The target is the transcriptional regulatory protein YycF from Rhodobacterales, possibly just one domain of it.

Target sequence: MDRSYILLVEDEDNIALALEILLKRAGYEVHRIKTGAQALPNIRARRPALVLLDVTLPEASGYDICQQLHMDEDFSGIPVLLMTARATPVERRKALALGADAVLTKPFEIEDLLAEVTRLAPLHAPQATLQDQEAVRGN

Starting nanobody: DVQLQASGGGSVQAGGSLRLSCVASQNISDFIVMGWYRQVPGSQRERVALIFRDLLLYAGSVEGRFTISRDNAKNSIYLQMNNLKPEDSAVYYCRATSSGSYWGQGTQVTVSS

The two are predicted to dock like this:
Amino acid sequence: MDRSYILLVEDEDNIALALEILLKRAGYEVHRIKTGAQALPNIRARRPALVLLDVTLPEASGYDICQQLHMDEDFSGIPVLLMTARATPVERRKALALGADAVLTKPFEIEDLLAEVTRLAPLHAPQATLQDQEAVRGN
Amino acid sequence: DVQLQASGGGSVQAGGSLRLSCVASQNISDFIVMGWYRQVPGSQRERVALIFRDLLLYAGSVEGRFTISRDNAKNSIYLQMNNLKPEDSAVYYCRATSSGSYWGQGTQVTVSS
């Protein structure tokens, strides 16, 4: 499993650039696509540890893509972090019901983004596994 | 309906300084990313500087010479341009992005040798 690979679905170039830089600085490899139509083929070609998905995309809704990922057994277990301009309690419940693992409301703080990304796609195993990994490292 | 008003351009000799201002019609804390771009006739707009919360990003050609900043109370971002070179001559545009992008009118910067 590639713990560092994030698929970013974002059509705004300057948002995508900022997210790519922040996530790469945090240790992730980021692949950005601009359209929802590219999402499922790209996930099939290389399974990401996380899909970071804008709700508002050209010709597609991020909600629809999230639902497609949720309903397909081939994509089971891939976390989805939705980014939306609006996250009323109703909209948040909708996103979770469609299979999103978390929702970030734009504009979001860098700390909130990184907290969710590291929680959903940890670069290192859980603490018990880190203990085991540290013991092996002594070899 | 977001409006961005860029100003502060002008003519200056090489080695000089200019400060560009961009005033937004709404609270700038509502944008995800703001920044400055520049364009020379016949070329595409190029990124000069971006601000994303506390993250500041610069093009390599201006790093160390230009500083982007913002003042939330004045709904403004700025570009302080020091040690200007003739290749910095361009029309400078501010940009702000939330769910969509908004562009200001350009302000001309001309640096003579």

Every structure below is a computed model, and every verdict on binding was computed too, not measured in a lab.

The first design put F31D, R95T and T97V into the starting nanobody. With all three applied, binding was predicted to go down, and by a lot, so the baseline stayed as it was. In the baseline, binder R95 (CDR3) formed a salt bridge with target E12, and T97 beside it touched E12 and I15 and hydrogen-bonded to N14. F31 (CDR1) only grazed P107. The model found no reliable placement for the variant. Threonine has no charge to offer E12, which may have contributed, but the three changes can't be separated.

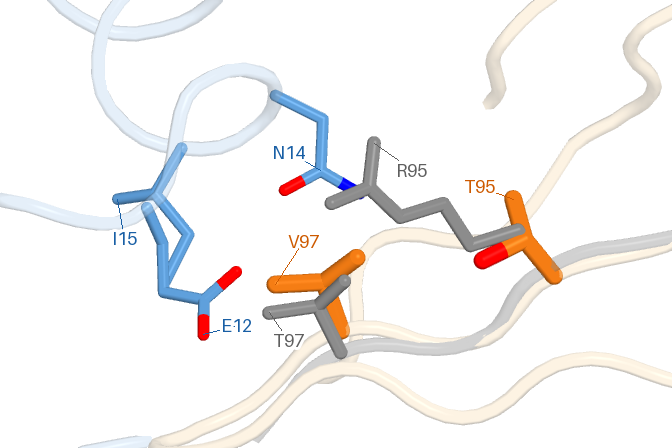
Close-up of R95T and T97V laid onto the earlier design's pose, with the old side chains in gray, the new ones in orange and target residues E12, N14 and I15 in blue. Throughout, dashed lines are the polar contacts of just the one model drawn; the discussion ignores those that don't recur across predictions.

The next design combined V33K (CDR1) with G100D and S101I (both CDR3). Carrying these, the complex with the target was predicted to be far less stable than the baseline, which was kept. V33 had sat against target N14 and I15, G100 lay at the edge of E12, and S101 hydrogen-bonded to E12. None of those contacts could be confirmed afterwards, because the pose itself became unreliable. One plausible factor is that D100 brought a negative charge close to the target's own acid, E12.

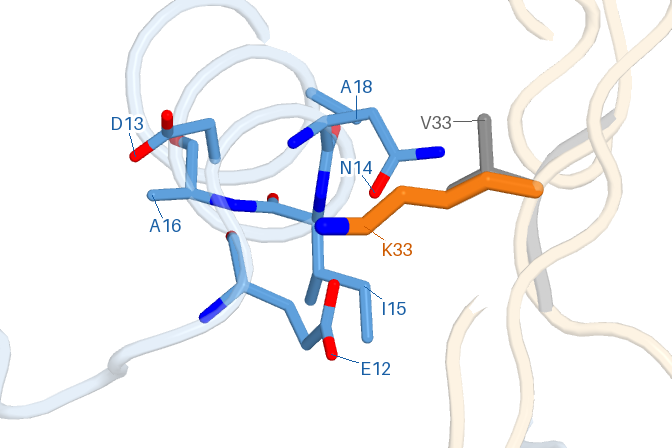
Close-up of V33K laid onto the earlier design's pose, with target residues including N14 and I15.

R53G, a single replacement in CDR2, was evaluated for its effect on binding, and the predicted call was neutral. The baseline was not changed. R53 had made a salt bridge with target E109 and rested on I110, whereas glycine kept only a faint contact with I110. Elsewhere, binder Y37 picked up a hydrogen bond to target N14. My inference is that the salt bridge contributed little in this particular pose.

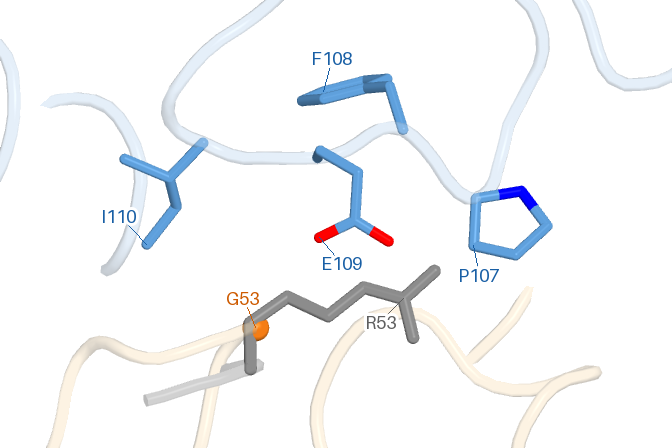
Close-up of R53G, with target residues P107, F108, E109 and I110.

Then came F52M and L55W in CDR2, together with T97R in CDR3. With these applied, binding was predicted to go down sharply, and the baseline stood. F52 had covered target A18, L22 and I110, L55 had sat on L22, and T97 had its contacts with E12, N14 and I15. The model could not place the variant dependably. Tryptophan is much bulkier than leucine, so crowding at 55 is possible, but nothing here isolates it.

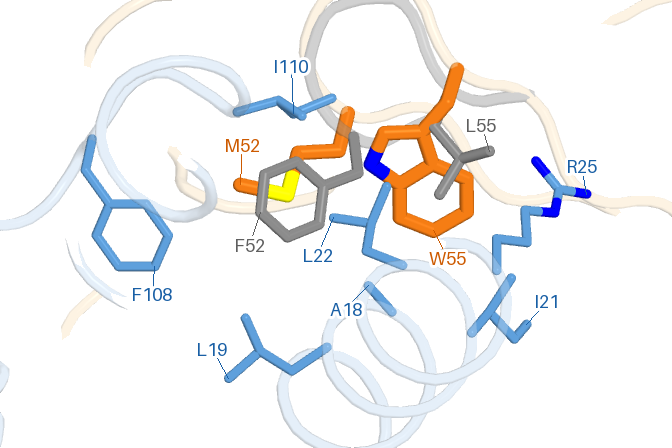
Close-up of F52M and L55W laid onto the earlier design's pose, with target residues including A18, L22 and I110.

The next design carried S29T and D30N in CDR1 plus S101T in CDR3. With them, the complex was predicted to be more stable than the baseline, so this became the new baseline. Residues 29 and 30 touched target P107 only lightly before and after, and T101 lost the steady hydrogen bond that S101 had made to E12. What changed was the pose: binder I32 now reached F108, while Y37 and R47 both hydrogen-bonded to N14. Losing the negative charge at 30 may have helped, but the contacts don't say which replacement mattered.

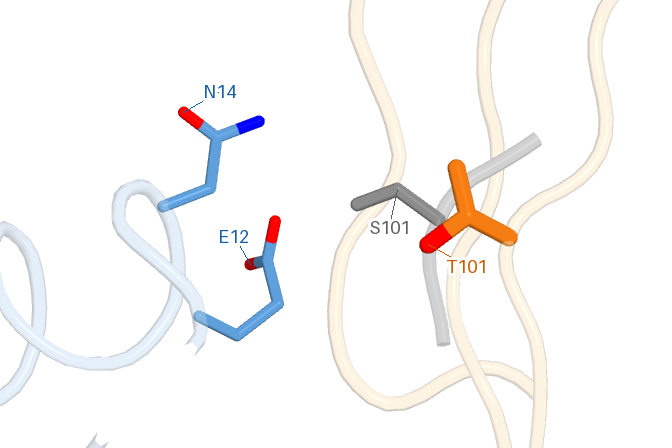
Close-up of S101T, with target residues E12 and N14.

On that baseline, I32Q (CDR1), R53Y and L55F (both CDR2) were evaluated together, and the predicted call was unfavorable. The baseline was retained. Q32 kept I15, P107 and F108 and gained a hydrogen bond to the backbone of F108, but lost K106. F55 touched more of the target than L55 had, adding I21 and R25 to A18 and L22. Y53 kept only E109, where R53 had made a salt bridge with E109 and hydrogen bonds to the backbone of P107 and F108. Tyrosine can't supply arginine's positive charge, a likely part of the loss.

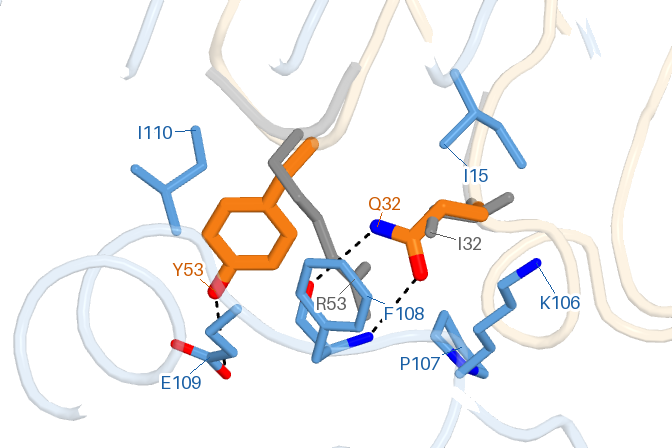
Close-up of I32Q and R53Y, with target residues including K106, P107, F108 and E109.

F31G was a lone replacement in CDR1. With it applied, binding was predicted to go down by a large margin, and the baseline did not move. F31 had made only slight contact with target P107, yet without it the model lost a dependable pose. That contact is too small to explain the drop. Glycine removes the whole aromatic side chain and is more flexible, so F31 may matter more for the shape of the loop than for touching the target.

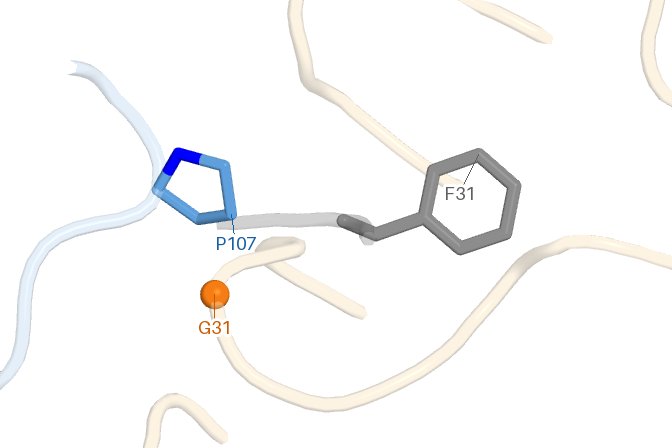
Close-up of F31G laid onto the earlier design's pose, with target residue P107.

N30D (CDR1) and R53N (CDR2) came next. Carrying both, the complex was predicted to be far less stable than the baseline, which was kept. N30 had only skimmed target P107, while R53 held E109 through a salt bridge and bonded to the backbone of P107 and F108. No trustworthy placement came out of the model. Asparagine is neutral and can't replace that salt bridge, though R53G had been tolerated in the earlier pose, so the charge alone may not be the answer.

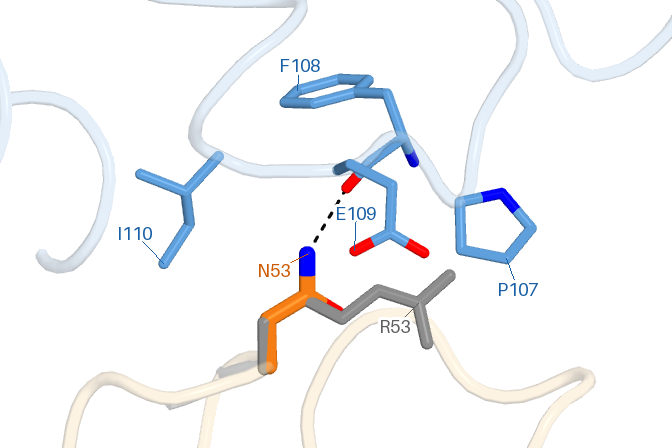
Close-up of R53N, with target residues P107, F108, E109 and I110.

I32M, on its own in CDR1, was evaluated next, and the predicted call was favorable. It was carried forward into the baseline. M32 touched the same four target residues as I32 had: I15, K106, P107 and F108. Binder F52 also gained I15, while R53 gave up its hydrogen bond to the P107 backbone. Methionine's longer, flexible side chain may simply fit this patch better, since the list of contacts at 32 did not change.

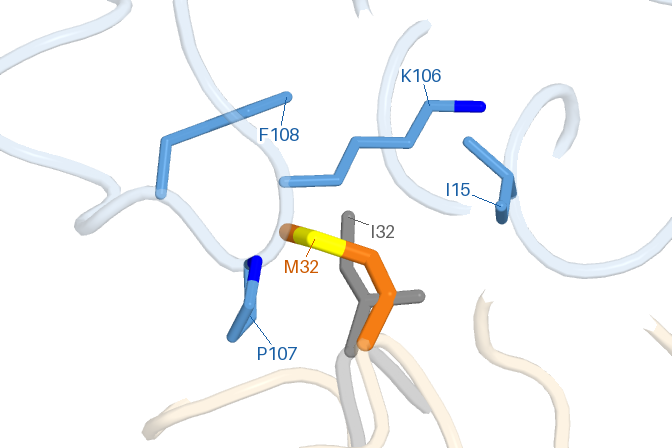
Close-up of I32M, with target residues I15, K106, P107 and F108.

With M32E and R53K applied to the new baseline, binding was predicted to go down heavily, and the baseline survived. M32 had been lying across target I15, K106, P107 and F108, and R53 had paired with E109 and touched I110. Neither set of contacts could be relied on in the variant. Lysine keeps the positive charge at 53, so the more likely problem is E32, a charged side chain on a largely hydrophobic patch, even with K106 close by.

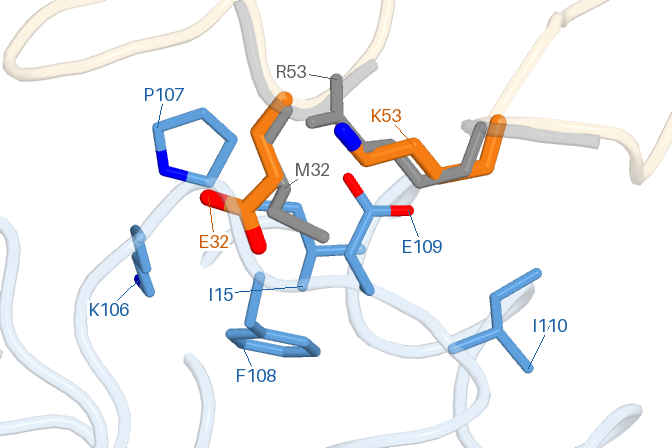
Close-up of M32E and R53K, with target residues including I15, F108, E109 and I110.

T29S and M32V in CDR1 were then joined by T101S in CDR3. Carrying them, the complex was predicted to be less stable than the baseline, and nothing was carried forward. The binder shifted on the target: V32 ended up against A115 and T118, away from its old patch, and S29 and S101 had no lasting contact. The hydrogen bonds from Y37 and R47 to N14 disappeared, as did F52's contact with I15. Valine is shorter than methionine and may not have held the loop in place, but three replacements changed at once.

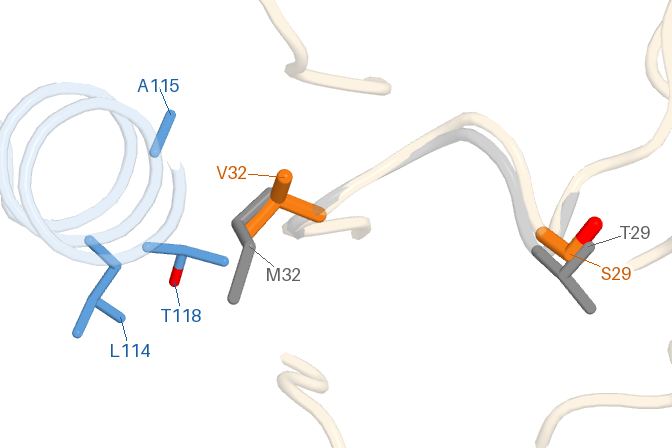
Close-up of T29S and M32V, with the old binder laid onto the new pose and target residues L114, A115 and T118.

L57T (CDR2) and R95F (CDR3) were evaluated as a pair, and the predicted call was favorable, making this the new baseline. T57 kept target I21 but let go of L17. F95 gave up the salt bridge to E12 and rested on N14 instead. Around them, V33 regained I15, Y37 settled against N14 and R53 leaned on E109, while F52 lost I15. Apparently the E12 salt bridge could be given up in this context, though the pair can't be split to say which replacement helped.

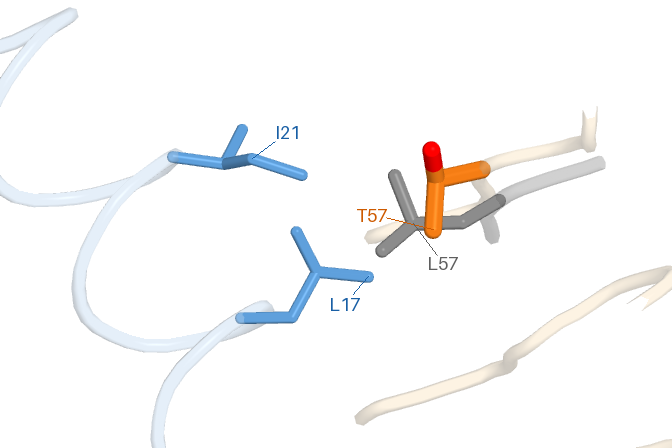
Close-up of L57T, with target residues L17 and I21.

V33I (CDR1), T97R and T101Y (both CDR3) followed. With these applied, binding was predicted to go down by a wide margin, so the baseline held. I33 kept target N14 but lost I15, and R97 kept E12 but also lost I15. Y101 held the hydrogen bond to E12 and added contact with it. An arginine near an acid would normally look attractive, so the contacts explain only part of this; the extra bulk at three neighboring sites is a reasonable suspect.

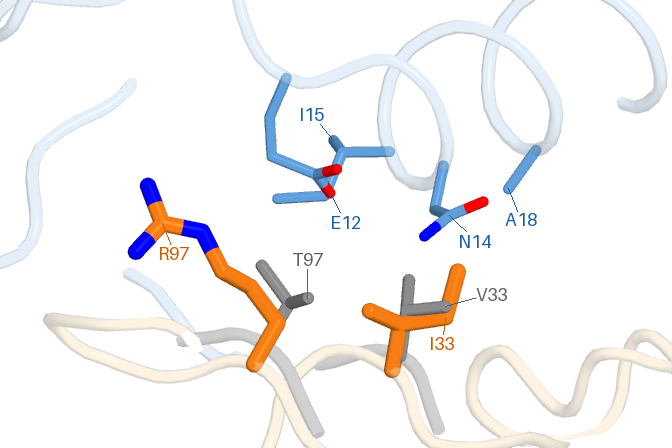
Close-up of V33I and T97R, with target residues E12, N14, I15 and A18.

F95V, by itself in CDR3, left the complex predicted to be about as stable as the baseline, which stayed in place. Valine is smaller and made only faint contact with target N14, where F95 had rested more fully. T97 gained a hydrogen bond to N14 while R47 lost one, a swap that may account for the even result.

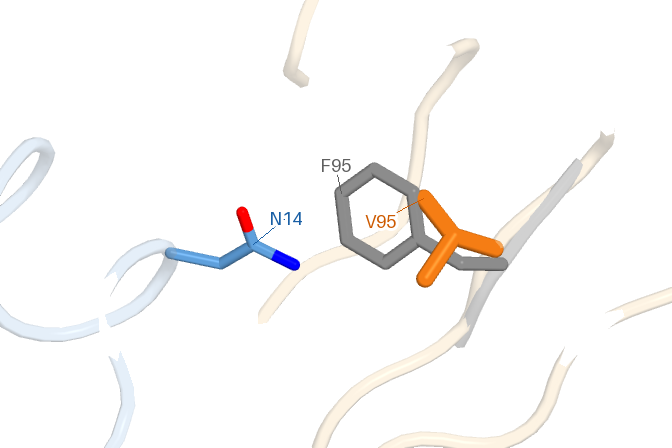
Close-up of F95V, with target residue N14.

L55A and T57F in CDR2 were combined with S99M in CDR3 and evaluated, and the predicted call was unfavorable. The baseline was kept. L55 had covered target A18, I21 and L22, and alanine was left with light contact to L22 and I110. F57 took over A18, I21 and L22, and M99 settled on A85. So the new side chains did find partners, but probably did not make up for the leucine, whose larger hydrophobic surface alanine lacks.

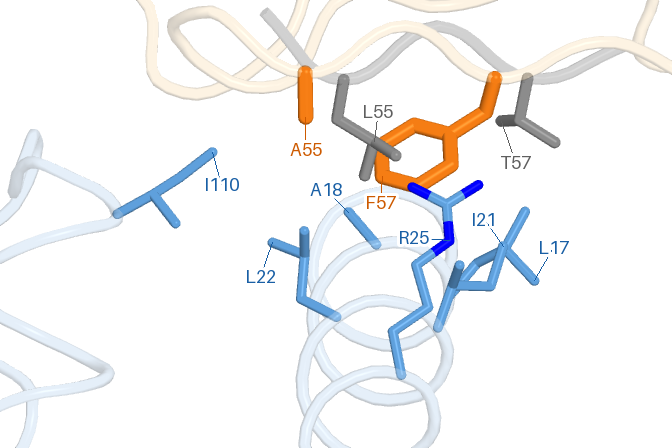
Close-up of L55A and T57F, with target residues including A18, I21, L22 and I110.

With R53K (CDR2) and F95L (CDR3) applied, binding was predicted to stay flat, and the baseline was unchanged. K53 preserved everything R53 had, namely the salt bridge with target E109 and the contacts with E109 and I110, as expected from its matching charge. L95 touched N14 only lightly, and R47 lost its hydrogen bond there.

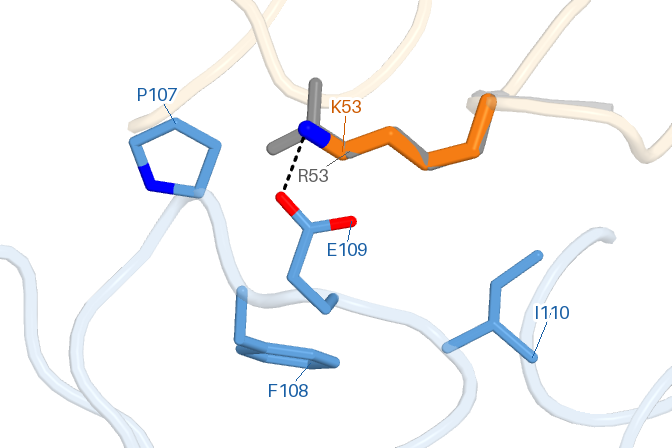
Close-up of R53K, with target residues P107, F108, E109 and I110.

N30D and F31Y in CDR1 were tested with L50A in CDR2. Carrying them, the complex was predicted to be far less stable than the baseline, which remained. D30 lost its slight contact with target P107, and Y31 kept one like F31's. L50 had rested on N14, but A50 only grazed L17. V33 lost I15, Y37 lost its contact with N14 and L55 lost A18, although T97 gained a hold on N14. Alanine's small side chain may have left a gap, but the replacements weren't separated.

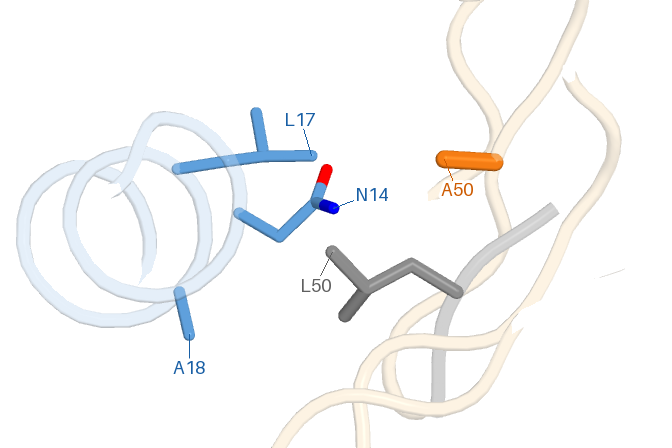
Close-up of L50A, with target residues N14, L17 and A18.

Last, T29L (CDR1) and F52I (CDR2) were evaluated together, and the predicted call was neutral, so the baseline was not replaced. L29 brushed target P107 just as T29 had. I52 kept A18 and L22 and added I21, but gave up F108 and I110. Contacts came and went elsewhere: R53 reached P107, while V33 lost N14 and I15. Isoleucine is still hydrophobic, which probably explains why 52 tolerated it.

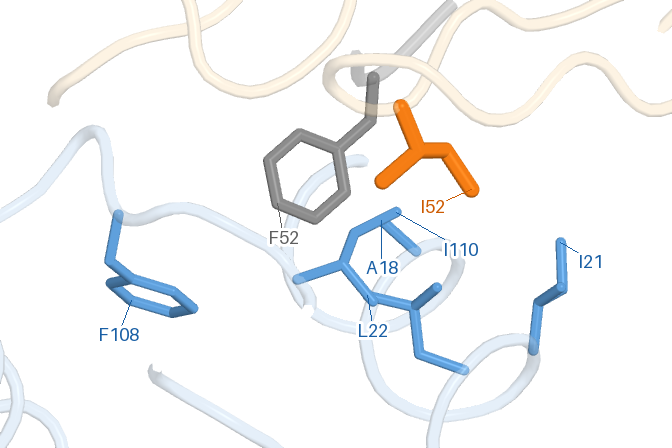
Close-up of F52I, with target residues A18, I21, L22, F108 and I110.

The overall best was therefore the design that brought in L57T and R95F on top of S29T, D30N, S101T and I32M. It was predicted to bind far better than the starting nanobody.

Best design: DVQLQASGGGSVQAGGSLRLSCVASQNITNFMVMGWYRQVPGSQRERVALIFRDLLTYAGSVEGRFTISRDNAKNSIYLQMNNLKPEDSAVYYCFATSSGTYWGQGTQVTVSS

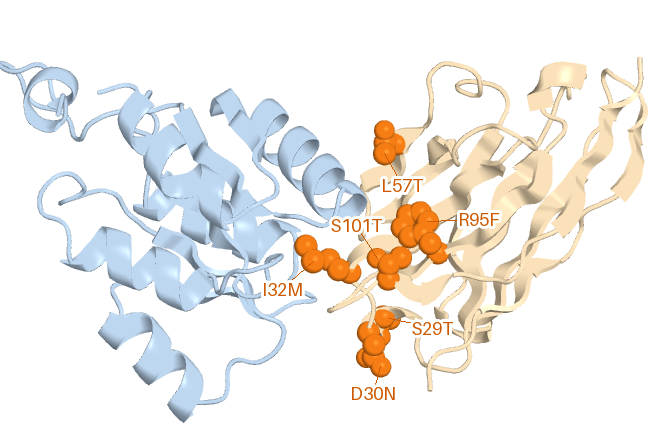
The whole final complex, with the target in pale blue, the binder in pale orange and the side chains that differ from the start shown as orange spheres.

So what does this target want from a binder? The predictions favor a hydrophobic core on the helix running through A18, I21 and L22. Binder L55 carries much of it, and W, F and A there all appeared in losing combinations. F52 supports it, with isoleucine looking tolerable. At 32, the predictions favor methionine over isoleucine against I15, K106, P107 and F108; Q, E and V came up only in losing groups. Keep F31 as well, since glycine alone was very costly there.

Around N14 and I15, the modest side chains V33 and T97 are the safer choice. Both designs with T97R fared much worse, though never with that replacement alone, and L50 is best left as it is. Position 95 is forgiving: phenylalanine, valine and leucine came out about equal, so a salt bridge to E12 isn't required.

At 53, a positive charge facing E109 is sensible, and lysine seems able to stand in for arginine. Glycine was neutral in the starting pose, so the charge may not always be essential. T57 and T101 belong to the best design, but their individual value is unproven. Above all, the predictions advise against an acid in CDR1: F31D, M32E and N30D each appeared only in designs that fell far behind, always with other replacements alongside.